Computed effects of sequence swaps in a 69-residue minibinder against the putative nuclease HARBI1

The target is the putative nuclease HARBI1 from the damselfly Ischnura elegans.

Target sequence: MRQVLSLSGMVICIPSKGEYEAIGAGFARMARSDELRCVVGAIHGCHVEVMPSGPNRADYFSRKLRYSIQFQAVCDHMGKFVDVFAEYPGSVHYSRVFMASLLYVNALYPPQGYAILGDSGYPCIAEPIAVLTPYREPVAGPIQARFNAHHRRGRNIIERSFGMLKTRWNCIFMKRVTLRHTRVANVIGACCIMHNICLTNGDILVGGELVGEEEYMVGMVGHHENGFNLRDNIARRMS

Starting binder, the first reference: MSDIVKKLRTSKDPEEAKEAIRQLLKELREDPGLLAEFADKVVAVIFKDPGKKLSDVTQEELLEAIDSL

The predicted pose of the binder on its target:
Amino acid sequence: MRQVLSLSGMVICIPSKGEYEAIGAGFARMARSDELRCVVGAIHGCHVEVMPSGPNRADYFSRKLRYSIQFQAVCDHMGKFVDVFAEYPGSVHYSRVFMASLLYVNALYPPQGYAILGDSGYPCIAEPIAVLTPYREPVAGPIQARFNAHHRRGRNIIERSFGMLKTRWNCIFMKRVTLRHTRVANVIGACCIMHNICLTNGDILVGGELVGEEEYMVGMVGHHENGFNLRDNIARRMS
Amino acid sequence: MSDIVKKLRTSKDPEEAKEAIRQLLKELREDPGLLAEFADKVVAVIFKDPGKKLSDVTQEELLEAIDSL
């Protein structure tokens, strides 16, 4: 019987080595492909509207004609956040936010031999950490289409987590926040902590349907041949 | 807040712990200033030690941050 008040899972923590097998099994199960047992996380990002002030105000002006901060997170198979990054202005492209994050720069997660799932806004790479992204539509054939279907199923968990986050904290995510951008980043982190606390204690949102927003990214994203090769090898084995 | 923290530290009843978490959630959702203060206190814990990250915040440090609200 689990101790009722376990807060150890309520902090945002990179998973330990002992957890990887369970996380991978969870992703393989959700994605309905044993070939995705190497997957130990899913990554996603969104904009949070802010009211910046001072001389660097323009840096926060996004293509959507709003001032924003970019929020990026990685979750495990339970939808629990294991990494959060919310420090870059909305004018910066997703891939550059990712490549500036400590996750990428310090190769924090996933470990070698494992991967995380990202949408088409992320680079498909195998180093310094492995990120698997879907094949670009229209796909070349049924092998690629099958990979994309399994990939989408595996990523559903982080889109669900972002939907829960936005529903729970609509005062922050759906409204313009009047706080300084650095305080908004800290508030996002606190919201993510509360998300993990709620999940650890079986709390399910009441009164709202959890809706993941599909965000279409149009643009050039850095890709590497080693990431394409990793993805291709996985896709071929999914038969 | 001190009642919430007391329940989170000492309760052996899952339903009591859930209720404490629901109450904490309610307080933070209804008061963006309180949520920002909570966030600041978690950040203050991190800045006490160079190189300390959010993942290095202990359960007790988190409870102390909540208790101080």

Nothing here is tested at the bench: the structures are modelled, and every effect on binding is a computed prediction.

The first design carries one swap, R29W, in the binder's second helix. In the reference, the side chain of Arg29 hydrogen-bonds to the backbone of the target's Arg168 and lies against Arg168 and Trp169, on a target helix.

In the model, R29W renders the binder less sticky toward the target, by a plain margin, and the reference stands. The modelling does not settle on a placement for this variant, so the contacts of Trp29 are unknown. A likely reason is that Trp, bulky and uncharged, is a poor substitute for a long, charged side chain that holds a hydrogen bond here.

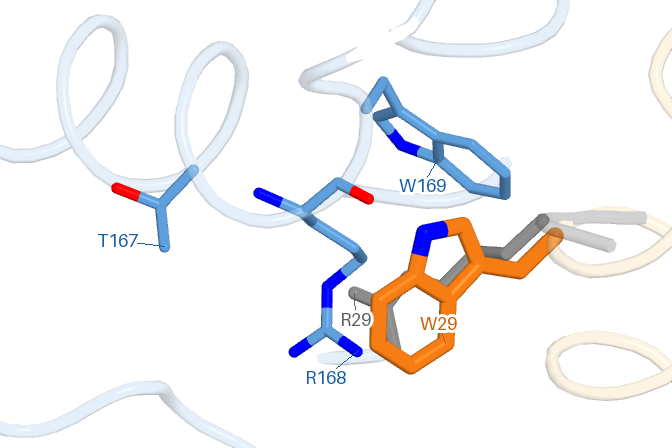
Close-up of R29W, with the old side chain in gray, the new one in orange and the target's Thr167, Arg168 and Trp169 in blue. Each close-up shows one of several predicted models, with close polar atoms joined by dashes; the text counts only contacts that most of the models share.

The next design makes the swap P32E at the binder's third helix. Pro32 has no steady contact with the target in the reference.

Scoring P32E suggests better binding to the target, again by a plain margin, and the swap is carried forward into a new reference. Glu32 now rests against the target's Leu179, in a loop, while the binder's Lys18 and Ile21 both gain contact with the target's Ile204. The longer Glu side chain probably helps by reaching a surface that Pro32 leaves untouched.

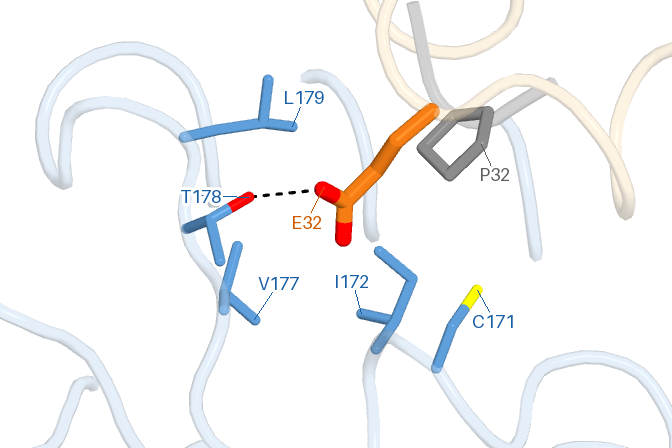
Close-up of P32E, with the target's Cys171, Ile172, Val177, Thr178 and Leu179.

Three swaps come together in the following design: K18R, L25Q and A39G. Lys18 touches the target's Ile204. Leu25, also in the second helix, sits among Arg168, Trp169, Met194, Cys198 and Val206 of the target. Ala39, in the third helix, lies against the target's Asn186 and Val187.

The triple variant is predicted to bind the target far worse, so the reference is kept. No reliable placement emerges, and the contacts of the new residues cannot be read. Placing a polar Gln in the largely nonpolar surroundings of Leu25 is a plausible part of the loss, but the three swaps are not separated.

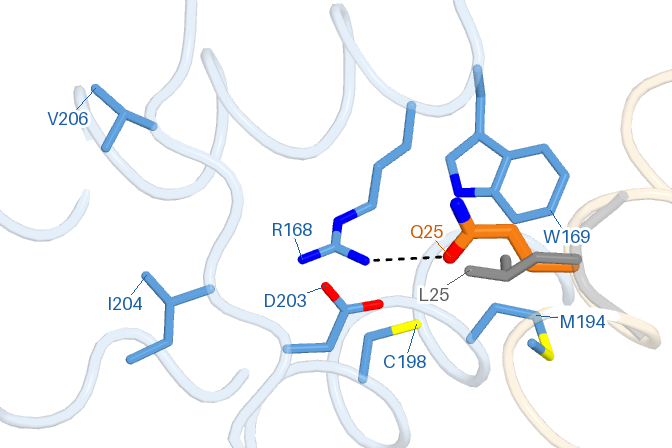
Close-up of L25Q, with the target's Arg168, Trp169, Met194, Cys198, Asp203, Ile204 and Val206.

Another triple design combines K12I, A36R and A39V. Lys12, in a binder loop, makes only marginal contact with the target's Met1 and Val4. Ala36 sits against the target's Leu179, and Ala39 against Asn186 and Val187.

In the model, this combination renders the binder much less sticky toward the target, and it is not carried forward. Once more the placement is unreliable. Both helix swaps put larger side chains where small alanines meet the target, so crowding is a reasonable suspicion, though no single swap can be blamed.

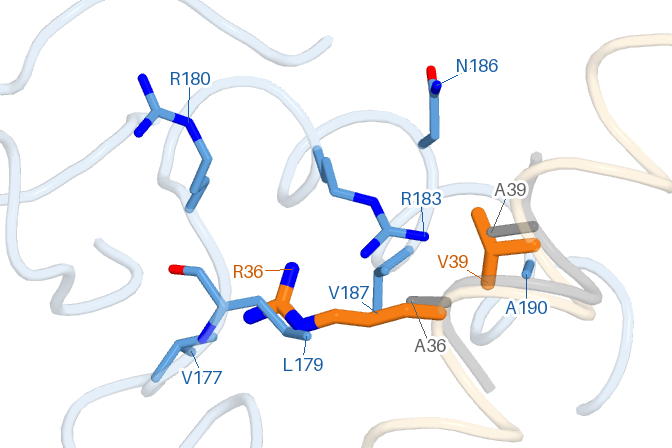
Close-up of A39V and A36R, laid onto the earlier design's pose, with the target's Val177, Leu179, Arg180, Arg183, Asn186, Val187 and Ala190.

The swaps A17I, S55T and L62I are then made together. Ala17, in the second helix, touches the target's Leu5. Ser55, in a loop, lies against Cys13 and shares a backbone-to-backbone hydrogen bond with the target's Ile12. Leu62, in the fourth helix, rests on Met10 and Ile193.

Scoring the three together suggests far better binding to the target, and all three enter the new reference. Thr55 now lies against Ile12, Ile62 keeps Ile193 but leaves Met10, and Ile17 only grazes Asn201. Elsewhere, the backbone of Val57 pairs with that of the target's Val11, and Gln59 gains a side-chain hydrogen bond to the backbone of Ser6 and a backbone one with Gly9. Contacts from Pro14 to Val4 and from Leu28 to Met194 disappear. The added hydrogen bonds along the target's loop may explain the gain, but the share of each swap is unknown.

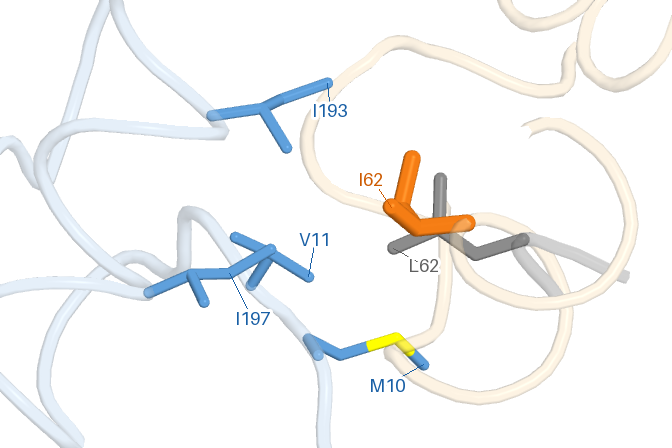
Close-up of L62I, with the target's Met10, Val11, Ile193 and Ile197.

The next design tests L25I alone. Leu25 touches the target's Arg168, Trp169, Met194 and Cys198 in the current reference.

The L25I variant is predicted to bind the target about the same, and Leu25 stays. Ile25 keeps Arg168, Trp169 and Cys198, and exchanges Met194 for Val206. Arg29 gains a hydrogen bond to the backbone of Thr167, while Val42 loses its contact with Ile193. Leu and Ile are similar in size and equally nonpolar, which fits the lack of a clear change.

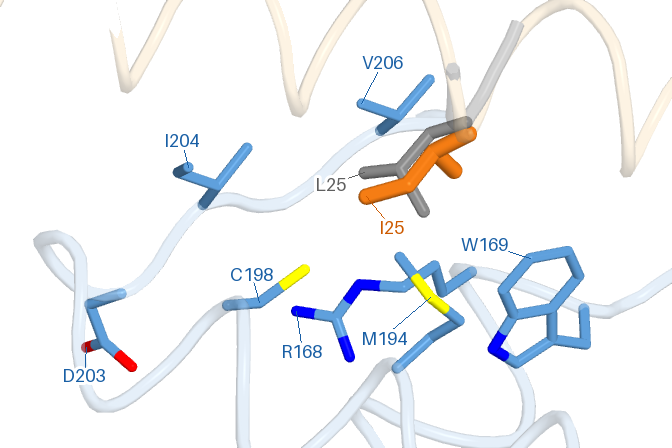
Close-up of L25I, with the target's Arg168, Trp169, Met194, Cys198, Asp203, Ile204 and Val206.

R9K, E32K and Q59D form the next set. Arg9, in the first helix, makes only marginal contact with the target's Gln3. Glu32 hydrogen-bonds to Thr178 and rests on Leu179. Gln59, in the fourth helix, bonds through its side chain to the backbone of Ser6, pairs backbone to backbone with Gly9, and touches Ser6 and Val11.

In the model, the set renders the binder far less sticky toward the target, and the reference is unchanged. Lys9 has no steady contact. Lys32 moves to Cys171, giving up Thr178 and Leu179. Asp59 bonds instead to the backbones of Leu7 and Ser8 and touches Leu7, losing the Gly9 pairing. Leu28 regains Met194, but Leu25 loses Cys198, and Val42 and Leu54 both lose Ile193. The shorter Asp and the reversed charge at position 32 may both contribute, but the swaps are not tested apart.

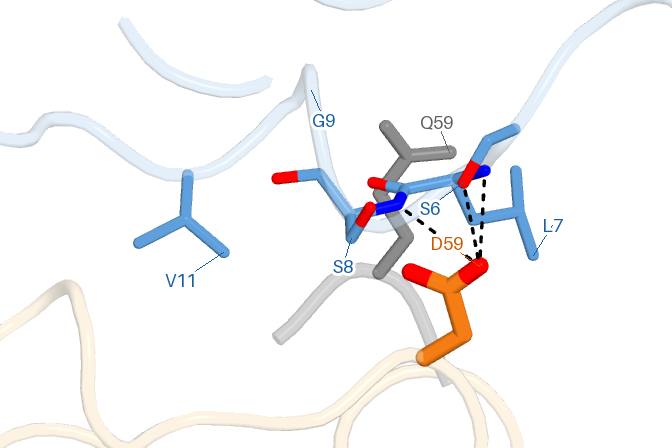
Close-up of Q59D, with the target's Ser6, Leu7, Ser8, Gly9 and Val11.

The following design holds K18M, R29Y and L63N. Lys18 now touches the target's Gly202, Arg29 keeps its hydrogen bond to the backbone of Arg168 and its contact with Arg168 and Trp169, and Leu63, in the fourth helix, is only marginally near Leu7.

Scoring this trio suggests far poorer binding to the target, and none of it is kept. The model gives no dependable placement. As with Trp at the same position, Tyr29 replaces a charged side chain with an uncharged aromatic one, a likely contributor, although the other two swaps may also matter.

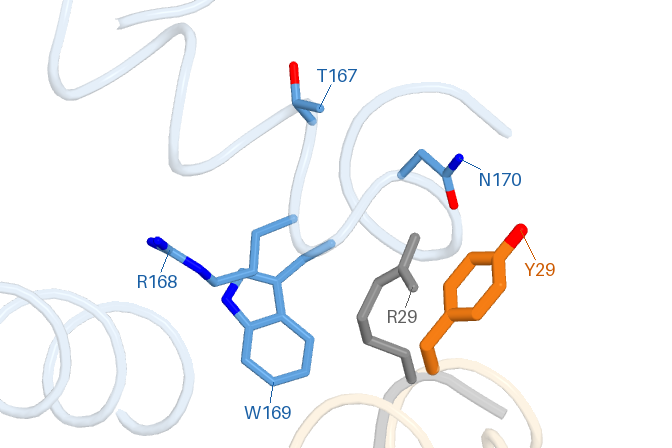
Close-up of R29Y, laid onto the earlier design's pose, with the target's Thr167, Arg168, Trp169 and Asn170.

L25E, L28Q and D40Q are made together next. Leu25 touches the target's Arg168, Trp169, Met194 and Cys198, Leu28 lies against Trp169, and Asp40, in the third helix, forms a salt bridge with Arg183.

This variant is predicted to bind the target far worse, and the reference remains. The pose is again too uncertain to read. Two nonpolar side chains facing Trp169 become polar or charged, and neutral Gln cannot form a salt bridge with Arg183; any of these changes could underlie the loss.

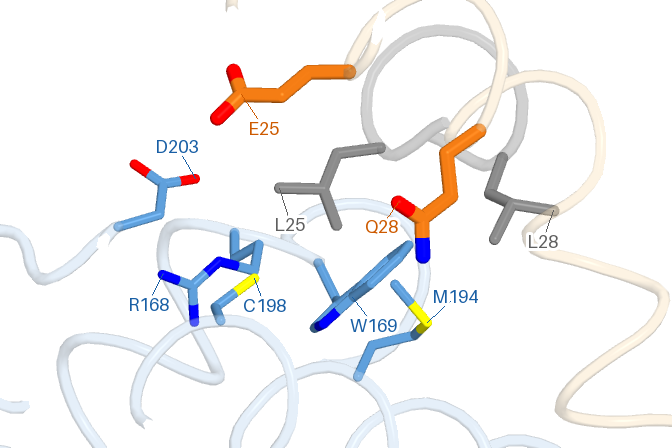
Close-up of L25E and L28Q, laid onto the earlier design's pose, with the target's Arg168, Trp169, Met194, Cys198 and Asp203.

L25I returns in a design that also contains V42I and F47R. Leu25 has the same four contacts as before, Val42 touches the target's Ile193, and Phe47, near the end of the third helix, has no steady contact.

In the model, the combination renders the binder stickier toward the target, by a plain margin, and all three swaps are carried forward. Ile25 keeps Arg168, Trp169 and Cys198 but not Met194. Ile42 holds Ile193 and adds Ala190, while Arg47 still touches nothing steadily. Since L25I alone makes no clear difference, the gain probably depends on the other swaps or on the combination; the larger nonpolar side chain at position 42 is one candidate.

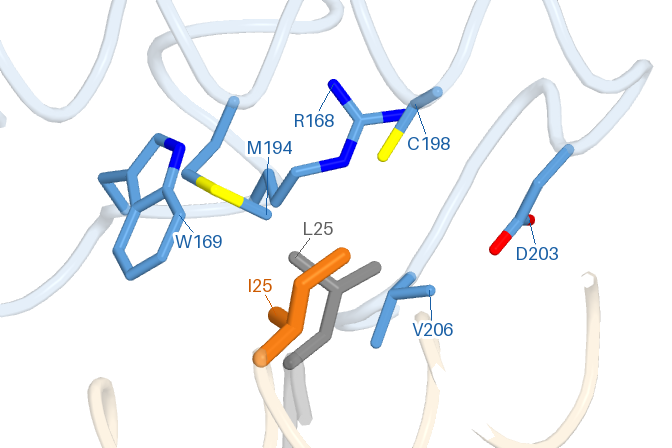
Close-up of L25I, with the target's Arg168, Trp169, Met194, Cys198, Asp203 and Val206.

The next swap is D56V, in the loop before the fourth helix. Asp56 has only marginal contact with the target's Met10.

Scoring D56V suggests poorer binding to the target, by a plain margin, and Asp56 is retained. Val56 does settle against Met10, but Ile42 loses Ala190, Leu54 loses Ile12, and Gln59 loses its backbone hydrogen bond with Gly9. The local nonpolar gain apparently does not repay those losses.

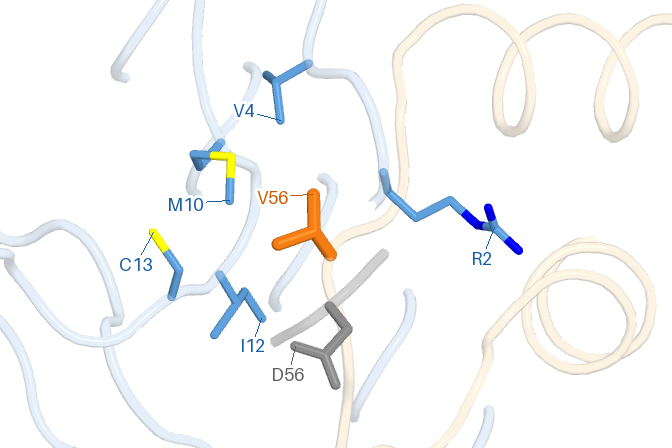
Close-up of D56V, with the target's Arg2, Val4, Met10, Ile12 and Cys13.

F38M changes the middle of the third helix. Phe38 lies against the target's Ala190 and Met194.

The F38M variant is predicted to bind the target about the same, and Phe38 stays. Met38 keeps Met194 but loses Ala190. Both side chains are large and nonpolar, which may be why the exchange is tolerated.

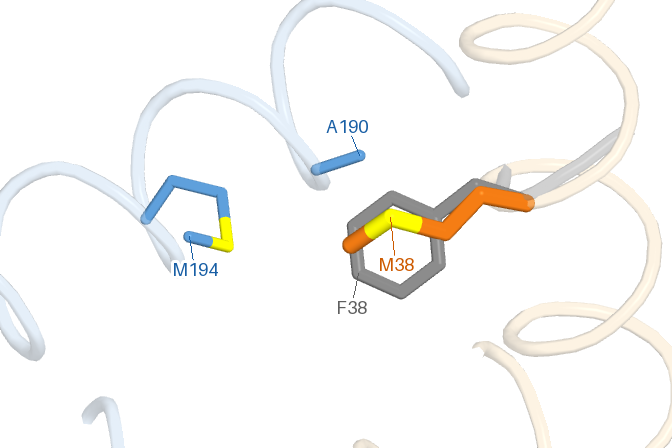
Close-up of F38M, with the target's Ala190 and Met194.

D3E, I46Y and I66L are made together, in the first, third and fourth helices. None of the three original residues has a steady contact with the target.

In the model, the trio renders the binder no more or less sticky toward the target, and the reference is kept. The new residues also lack steady contacts, which fits the result, although Ile42 loses Ala190.

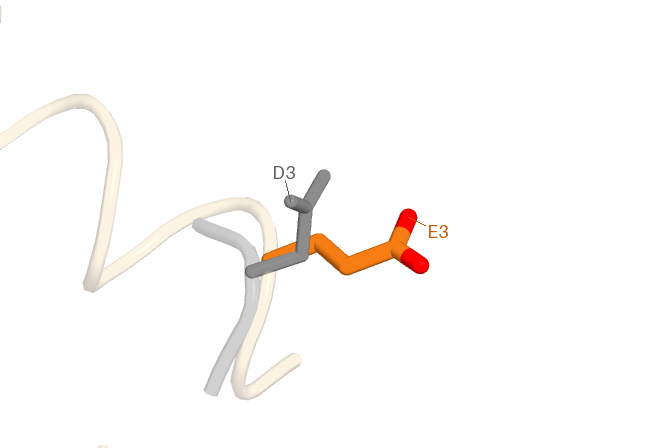
Close-up of D3E, where no target residue is close enough to be drawn.

E37D shortens an acidic side chain in the third helix. Glu37 has marginal contact with the target's Arg183.

Scoring E37D suggests unchanged binding to the target, and Glu37 remains. Asp37 forms a salt bridge with Arg183, yet no clear benefit follows. Asp40 already bridges to that arginine in the reference, so the new bridge may be largely redundant.

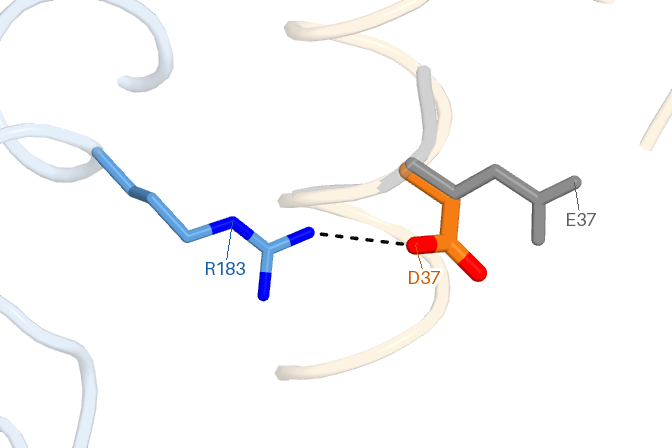
Close-up of E37D, with the target's Arg183.

S11A, V43I and Q59K make up another design. Ser11, in a loop, has no steady contact, and Val43, in the third helix, touches the target's Asn186. Gln59 hydrogen-bonds through its side chain to the backbone of Ser6, pairs backbone to backbone with Gly9, and lies against Val11.

This variant is predicted to bind the target far worse, and the reference holds. Ala11 still touches nothing steadily, and Ile43 still meets Asn186. Lys59 loses both hydrogen bonds and rests on Leu7 and Met10 instead. That loss is the clearest change in the contacts, though the three swaps remain unseparated.

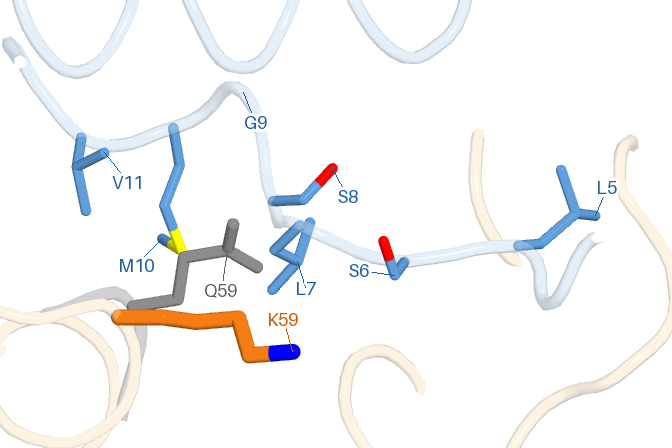
Close-up of Q59K, with the target's Leu5, Ser6, Leu7, Ser8, Gly9, Met10 and Val11.

The best design overall is therefore the one that adds L25I, V42I and F47R to the earlier P32E, A17I, S55T and L62I. It is predicted to bind far better than the starting binder.

Best design: MSDIVKKLRTSKDPEEIKEAIRQLIKELREDEGLLAEFADKIVAVIRKDPGKKLTDVTQEEILEAIDSL

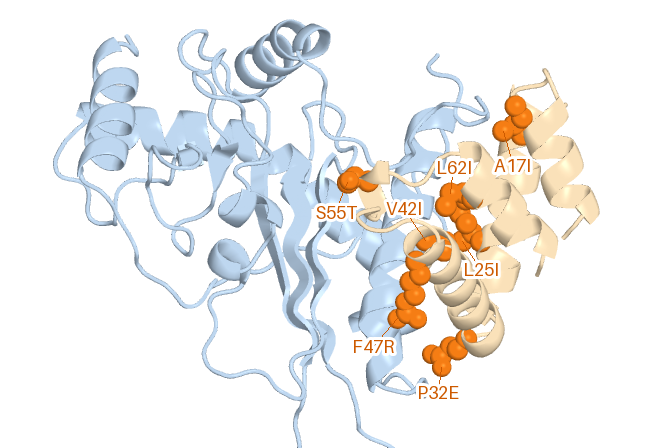
The whole final complex, with the target in pale blue, the binder in pale orange and the side chains that differ from the start shown as orange spheres.

Taken together, the predictions favor a binder that offers this target a nonpolar helical face with a few well-placed polar groups. Around the target's Trp169, Met194 and Cys198, positions 25 and 28 appear to want nonpolar side chains: Leu and Ile are interchangeable at 25, while the sets that bring in Gln or Glu fare far worse. Position 38 accepts either Phe or Met, and Ile at 42 suits Ala190 and Ile193, though its own effect is not isolated. Position 29 favors Arg, which bonds to the backbone of Arg168; Trp is predicted to be worse there, and Tyr appears only in a losing set. Glu at 32 is favored over Pro beside Thr178 and Leu179, and Asp40 offers a charge partner for Arg183, where a second acid adds no clear benefit.

Along the target's loop from Ser6 to Ile12, Gln59 and the backbone of Val57 supply hydrogen bonds, and Thr55 and Ile62 add nonpolar contact. Both sets that replace Gln59, with Asp or Lys, are predicted to be far worse. Asp56 is best left alone. Small alanines at 36 and 39 look prudent, since the sets that alter them lose heavily, but those swaps are never tested singly. The main things to avoid are polar groups facing Trp169, uncharged aromatics in place of Arg29, and changes that disturb the hydrogen bonds along the loop.